User: The target is bacterial dUTP diphosphatase: MEQPRVMRLHEAALLPTRAHEWDAGWDVHADETVVIRPGETVKVRTGIAVGVPVGQVCDVRSRSGLASRGVVVANSPGTIDAGYVGEVCVLLHNQVRELHRVNRGDRIAQLVFLPINTTPLREVNALDESERGGAGFGSTGK

The starting antibody Fv is: VH: QVQLQQPGTELVKPGASVKLSCKASGYTFTNHDMHWVKQRPGQGLEWIGHIDPHFGVTNYNEKFKRMATLTVDKSSSTAYMQLSSLTSEDSAVYYCARDSGLPPRRFEYWGQGTSVTVSS VL: EIQMTQTTSSLSASLGDRVTISCRASQDIENRLNWYQQKPDGTVKLLIYYTSKLHSGVPSRFSGSGSGTDYSLTISNLEQEDIATYFCQQSFDSPDTFGGGTKLEIK

Computed backbone of the complex, before any changes:
Amino acid sequence: MEQPRVMRLHEAALLPTRAHEWDAGWDVHADETVVIRPGETVKVRTGIAVGVPVGQVCDVRSRSGLASRGVVVANSPGTIDAGYVGEVCVLLHNQVRELHRVNRGDRIAQLVFLPINTTPLREVNALDESERGGAGFGSTGK
Amino acid sequence: QVQLQQPGTELVKPGASVKLSCKASGYTFTNHDMHWVKQRPGQGLEWIGHIDPHFGVTNYNEKFKRMATLTVDKSSSTAYMQLSSLTSEDSAVYYCARDSGLPPRRFEYWGQGTSVTVSS
Amino acid sequence: EIQMTQTTSSLSASLGDRVTISCRASQDIENRLNWYQQKPDGTVKLLIYYTSKLHSGVPSRFSGSGSGTDYSLTISNLEQEDIATYFCQQSFDSPDTFGGGTKLEIK
Repeated sequence: MEQPRVMRLHEAALLPTRAHEWDAGWDVHADETVVIRPGETVKVRTGIAVGVPVGQVCDVRSRSGLASRGVVVANSPGTIDAGYVGEVCVLLHNQVRELHRVNRGDRIAQLVFLPINTTPLREVNALDESERGGAGFGSTGK
Repeated sequence: QVQLQQPGTELVKPGASVKLSCKASGYTFTNHDMHWVKQRPGQGLEWIGHIDPHFGVTNYNEKFKRMATLTVDKSSSTAYMQLSSLTSEDSAVYYCARDSGLPPRRFEYWGQGTSVTVSS
Repeated sequence: EIQMTQTTSSLSASLGDRVTISCRASQDIENRLNWYQQKPDGTVKLLIYYTSKLHSGVPSRFSGSGSGTDYSLTISNLEQEDIATYFCQQSFDSPDTFGGGTKLEIK
């Protein structure tokens, strides 16, 4: 599987990090300080870009710790396709009644790279009548 | 060539609202945030906030959050700022400015500014 | 929020002079400092970004330097079209903030 790439968009940008080499998610850091009021969604810049290989996608997902405090990625998962070369930005939404301050350097989301099927959809007139289809209901349960 | 067109002047009464426009051309409107900046006569510049035209997501300077509302119309490539409950302190030139789209953040192109005068 | 200070509000110089305009931040802004020129007719243009990077189309007689809290804009070989007010701006933390401006006049 081709290795994803990352680029700093300026010298002081923080690269994505993960705590363990087997973790699916790469924590991405805020490249600015912003305040998110209750019920607001704001865009937070990260100072990085990623190169997603053809045949993969990069999700921008909520971090569980931040989500447990009521701050989530609004379009979770965000989608970064192969060929996108712009800055990774995170849309954060504050679900709670307290202000949330994002400080520069805070981990605000995680990037997850996944293999995907890129073959075209094929229109059909019926879906497969497999063992599980409409005829495949648990007829053995008596 | 990037252009941001703003009307030249607006005269409004105290307590009224005004909706300022900024028509963009020469680039893909949804690829760059639009910022708004206030300048009172003889004074410096104050950042009001910005809007992402693709998602409609806004970030505001807290000082202006009670009175400013940023919107976009993607079909006409136009950004808007509505200012409400105006007082004489709001008499100023208001600029729209397009950011770089990439860090480091900077305001690469500016409109000519709209001069708003609040008078009884 | 970060305060930006331009202690010199007005500066007079002769054509051909080298002038330096200073800007101080209330905290380290890690070189996220931009310079803008506002002409007398109100037209605003970006000159310098990230302390020292020259924006496309800006004459090379403009240069920027600094670090930490102290930054400067230098105009070498001053020309008539350089009559303007110059503003620094930090883009480190929200809200973005500007210095009070330095008005440059020709003697």

All structures and binding effects here are computed predictions, not measurements. Numbering each chain sequentially, with H: for heavy, L: for light and no prefix for the target, what does H:p.Pro103Phe do?

Expert: Predicted affinity rises sharply, and this variant becomes the incumbent. In CDR-H3, H:Pro103 rests against Leu9, His10, Gly47 and Glu87, whereas phenylalanine concentrates on Leu9 and His10. Its broad aromatic face probably suits this target loop.

Shifts elsewhere may contribute. L:Arg32 settles against His10, and L:Asp93 gains a salt bridge with Arg104 and a hydrogen bond to the Thr33 backbone. Meanwhile, H:Asp33 and H:Asp99 lose their salt bridges with Arg45, and H:Asp52 stops packing against Lys43.

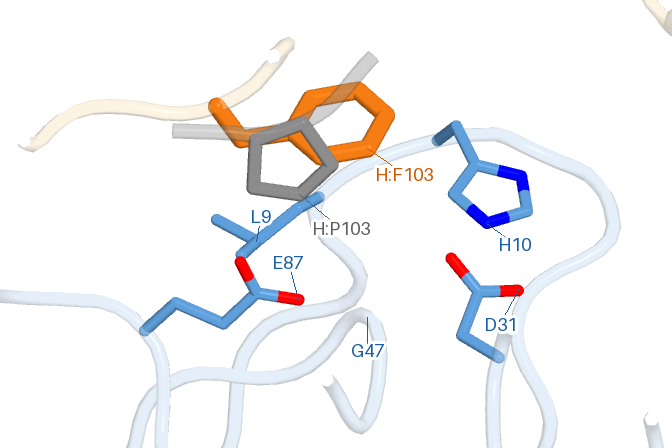
H:p.Pro103Phe is shown with the old side chain in gray, the new in orange, and target residues including Leu9 and His10 in blue. Dashes in these pictures mark polar contacts in a single prediction; some don't hold up in repeat predictions, and the text doesn't count them.

User: What about L:p.Phe92Leu?

Expert: This variant is predicted to bind more weakly, so the incumbent stays. Either CDR-L3 side chain lies against Arg104, but with leucine the backbone hydrogen bond moves from Arg104 to Arg45. A new salt bridge between L:Glu30 and Arg104 apparently fails to compensate.

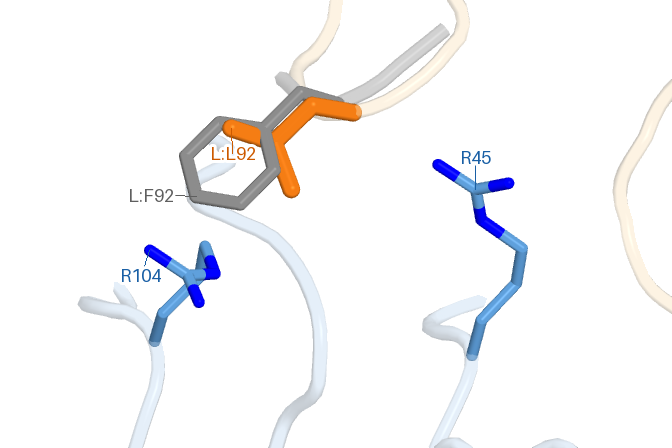
L:p.Phe92Leu is shown with Arg45 and Arg104.

User: How does H:p.Leu102Thr fare?

Expert: It is predicted to be neutral and is not kept. In the incumbent, this CDR-H3 leucine has no lasting contact with the target. Threonine has none either, which probably explains why a smaller, more polar residue matters so little.

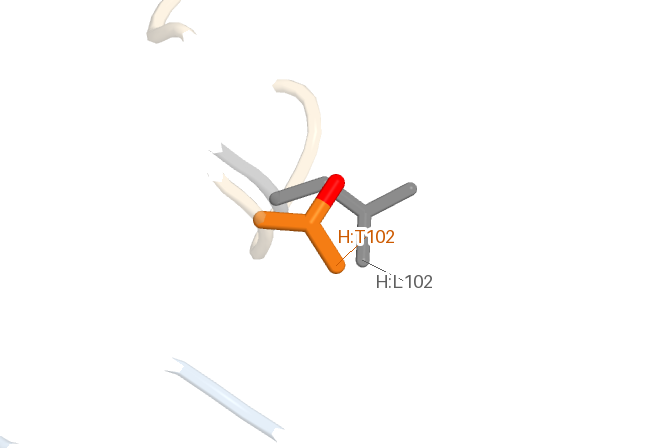
H:p.Leu102Thr is shown with no target residue near enough to draw.

User: And L:p.Asp93Met?

Expert: Predicted affinity falls steeply, and aspartate stays. In CDR-L3, L:Asp93 sits against Thr33, hydrogen-bonds to its backbone and pairs with Arg104. Uncharged methionine cannot form that salt bridge, a plausible cause. However, the variant cannot be placed reliably on the target, so its contacts are unknown.

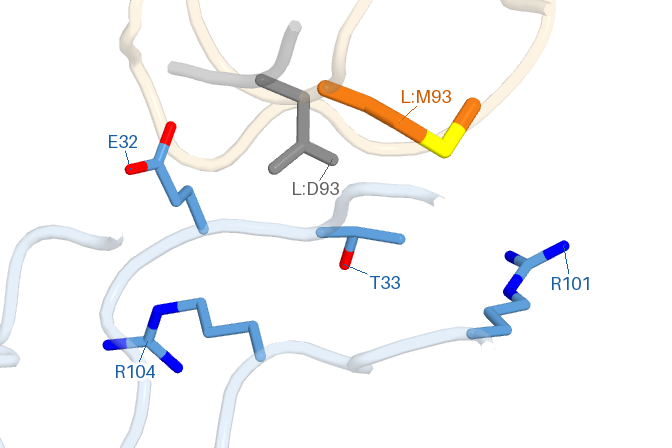
L:p.Asp93Met appears with Glu32, Thr33, Arg101 and Arg104.

User: What does H:p.Thr58Ser change?

Expert: Predicted affinity is about the same, so the incumbent stands. Both threonine and serine only graze Thr41 and Val42 from CDR-H2, suggesting that the methyl group contributes little. Elsewhere, H:Lys65 approaches the like-charged Arg37, and some packing against Arg37 and Thr33 is lost, without evident net cost.

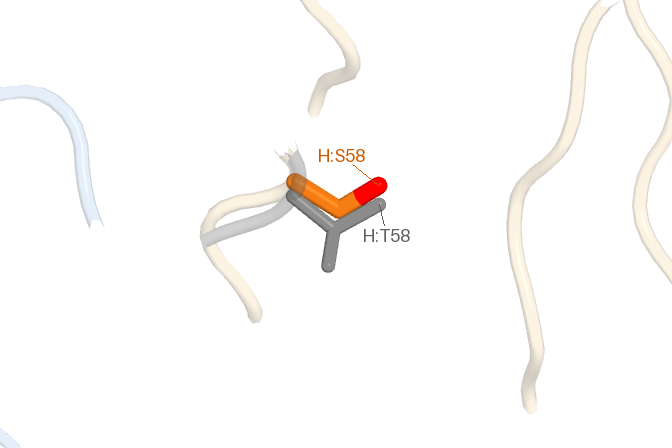
H:p.Thr58Ser appears with no target residue within drawing range.

User: What happens with H:p.Phe103Ile?

Expert: The substitution is predicted to be strongly deleterious, and phenylalanine is retained. The ring lies against Leu9 and His10, while the isoleucine variant has no dependable modelled placement. Hydrophobicity alone seems insufficient here, as a branched side chain may fit this loop less well than a flat ring.

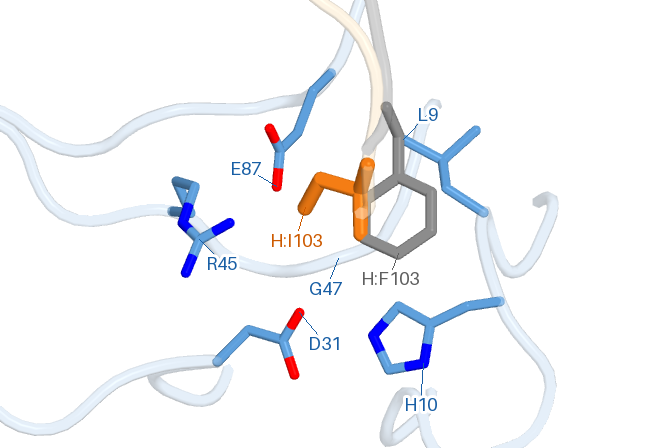
H:p.Phe103Ile is drawn with target residues including Leu9 and His10.

User: What about L:p.Arg32Asp?

Expert: Predicted affinity falls, leaving the incumbent in place. From CDR-L1, L:Arg32 packs against and hydrogen-bonds to His10 and forms a salt bridge with Asp31, although it lies near the positive Arg45 and Arg104. Aspartate makes no persistent contact, probably because it is shorter and shares the charge of Asp31. Renewed packing of H:Asp52 against Lys43 does not make up the difference.

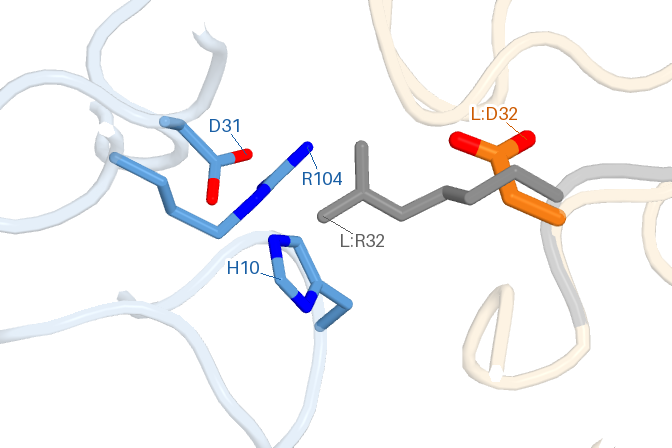
L:p.Arg32Asp is shown with His10, Asp31 and Arg104.

User: And L:p.Ser91Glu?

Expert: This variant is predicted to bind more tightly and becomes the incumbent. The CDR-L3 backbone here already hydrogen-bonds to Arg45. Glutamate keeps that bond and adds a salt bridge to the same arginine. The charge pairing seems to outweigh lost packing between H:Glu62 and Arg37, L:Arg32 and His10, and L:Asp93 and Thr33.

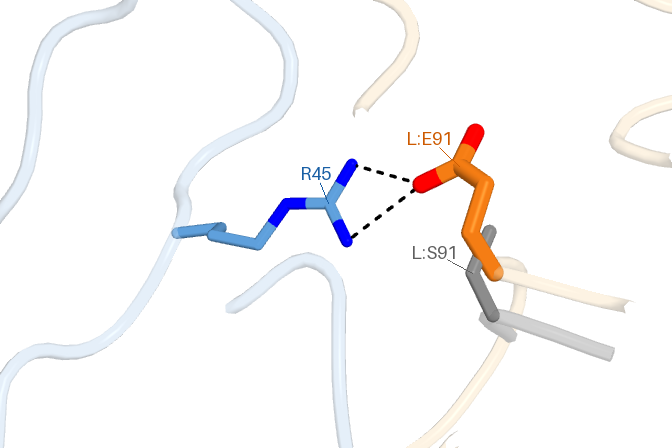
L:p.Ser91Glu is shown beside Arg45.

User: What does L:p.Asp93Met do on this background?

Expert: It is again predicted to be strongly deleterious and is discarded. The incumbent's aspartate still engages Arg104 and the Thr33 backbone, while the methionine variant yields no trustworthy arrangement of the complex. The new acid at L:Glu91 apparently cannot stand in for it.

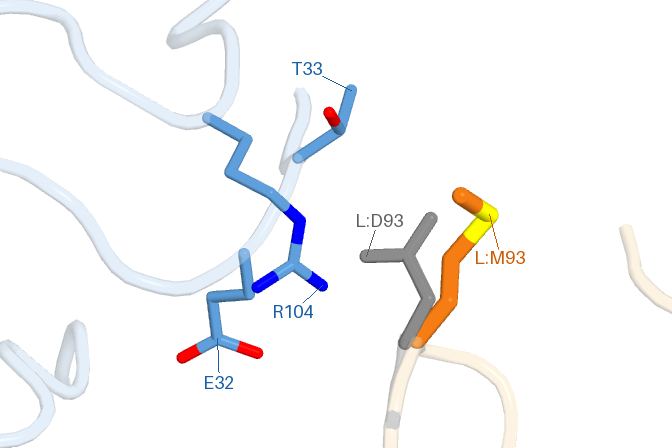
L:p.Asp93Met is laid onto the earlier design's pose, with Glu32, Thr33 and Arg104.

User: How does L:p.Ser94Gln fare?

Expert: Predicted affinity rises, and the substitution joins the incumbent. Serine at this CDR-L3 position only brushes Glu32 and Thr33, whereas glutamine hydrogen-bonds to Glu32. The longer side chain probably brings its amide within reach.

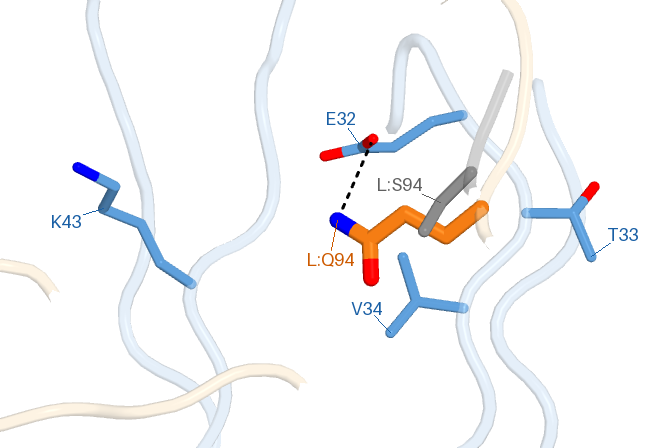
L:p.Ser94Gln appears with Glu32, Thr33, Val34 and Lys43.

User: And L:p.Asp93Met with that glutamine next door?

Expert: The variant is predicted to bind far more weakly, so aspartate remains. Here L:Asp93 packs against Thr33, bonds to its backbone and pairs with Arg104. The methionine variant's placement is once more uncertain, but the same outcome across these backgrounds suggests that the aspartate's polar contacts anchor the loop.

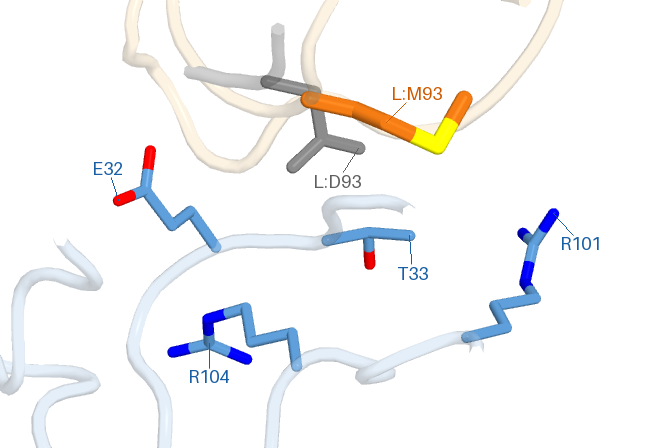
L:p.Asp93Met is drawn with Glu32, Thr33, Arg101 and Arg104.

User: What does L:p.Phe92Leu do now?

Expert: Predicted affinity falls, and phenylalanine stays. Leucine still touches Arg104 but loses the backbone hydrogen bond to it. L:Glu30 gains a salt bridge with Arg104, and L:Arg32 no longer sits near that like charge, yet this is not enough. Both leucine variants lose the same bond, so the ring may help position the backbone.

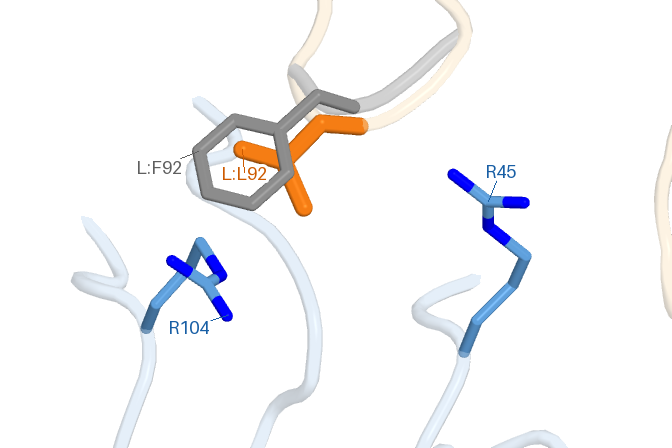
L:p.Phe92Leu appears beside Arg45 and Arg104.

User: What about L:p.Arg32Pro?

Expert: It is predicted to be deleterious and is not kept. Proline removes the positive charge near Arg45 and Arg104, but gives up the Asp31 salt bridge and makes no stable contact. As with aspartate, losing that bridge seems to cost more than easing the repulsion gains.

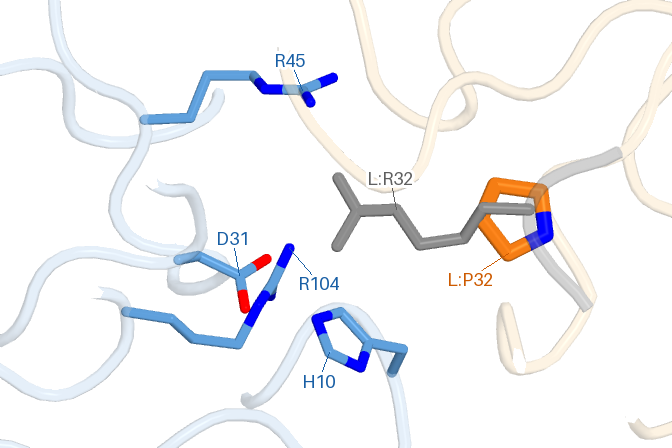
L:p.Arg32Pro is shown with His10, Asp31, Arg45 and Arg104.

User: And L:p.Gln94Leu?

Expert: This variant is predicted to bind more weakly, so glutamine stays. The leucine side chain cannot hydrogen-bond to Glu32 and merely skims it and Thr33. Glutamine's advantage therefore seems to come from polarity as well as size.

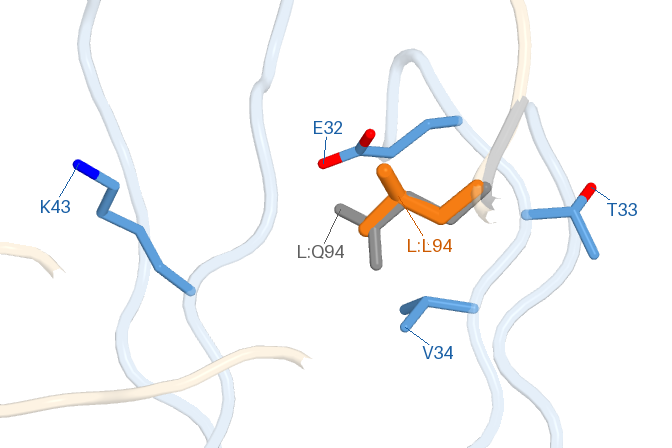
L:p.Gln94Leu is drawn with Glu32, Thr33, Val34 and Lys43.

User: What happens with H:p.Phe55Ile?

Expert: Predicted affinity is essentially unchanged, and the incumbent stands. Both residues rest against Leu91 from CDR-H2, suggesting that this strand accepts a hydrophobic partner with or without a ring.

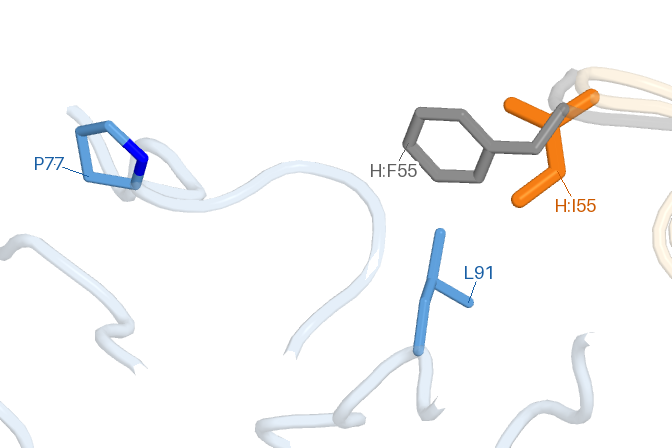
H:p.Phe55Ile is shown with Pro77 and Leu91.

User: Which design is best overall?

Expert: The incumbent carrying H:p.Pro103Phe, L:p.Ser91Glu and L:p.Ser94Gln is predicted to bind far more tightly than the start, with a confidently modelled interface. Its sequence is: VH: QVQLQQPGTELVKPGASVKLSCKASGYTFTNHDMHWVKQRPGQGLEWIGHIDPHFGVTNYNEKFKRMATLTVDKSSSTAYMQLSSLTSEDSAVYYCARDSGLFPRRFEYWGQGTSVTVSS VL: EIQMTQTTSSLSASLGDRVTISCRASQDIENRLNWYQQKPDGTVKLLIYYTSKLHSGVPSRFSGSGSGTDYSLTISNLEQEDIATYFCQQEFDQPDTFGGGTKLEIK

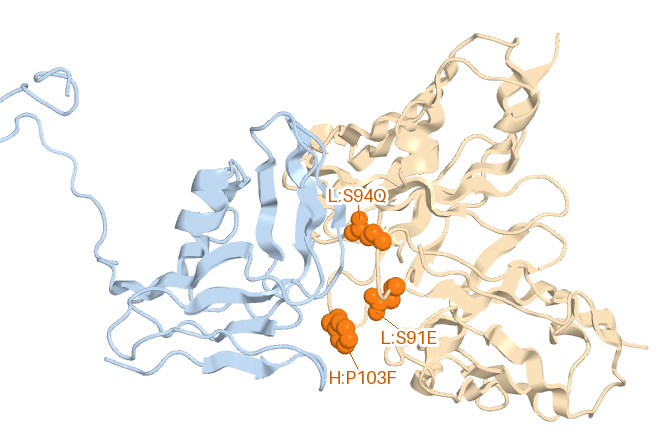
The whole complex shows the target in pale blue, the binder in pale orange and the substituted side chains as orange spheres.

User: What does this target want from a binder?

Expert: The predictions favor an aromatic ring at H:103 against Leu9 and His10. In CDR-L3, they favor acids at L:91 and L:93 for Arg45 and Arg104 respectively, phenylalanine at L:92 against Arg104, and a long hydrogen-bonding side chain at L:94 for Glu32. Arginine at L:32 complements Asp31.

The modelled interface also has H:Phe55 and H:Val57 against Leu91, with isoleucine tolerated at H:55. Salt bridges link H:Asp33 and H:Asp52 to Lys43, H:Glu62 to Arg37 and H:Lys65 to Glu40, though no variant tests these directly.

The substitutions at the peripheral H:58 and H:102 make little predicted difference. The predictions argue against replacing the rings at H:103 or L:92 with aliphatic side chains, making L:93 or L:94 hydrophobic, or removing the long positive side chain at L:32.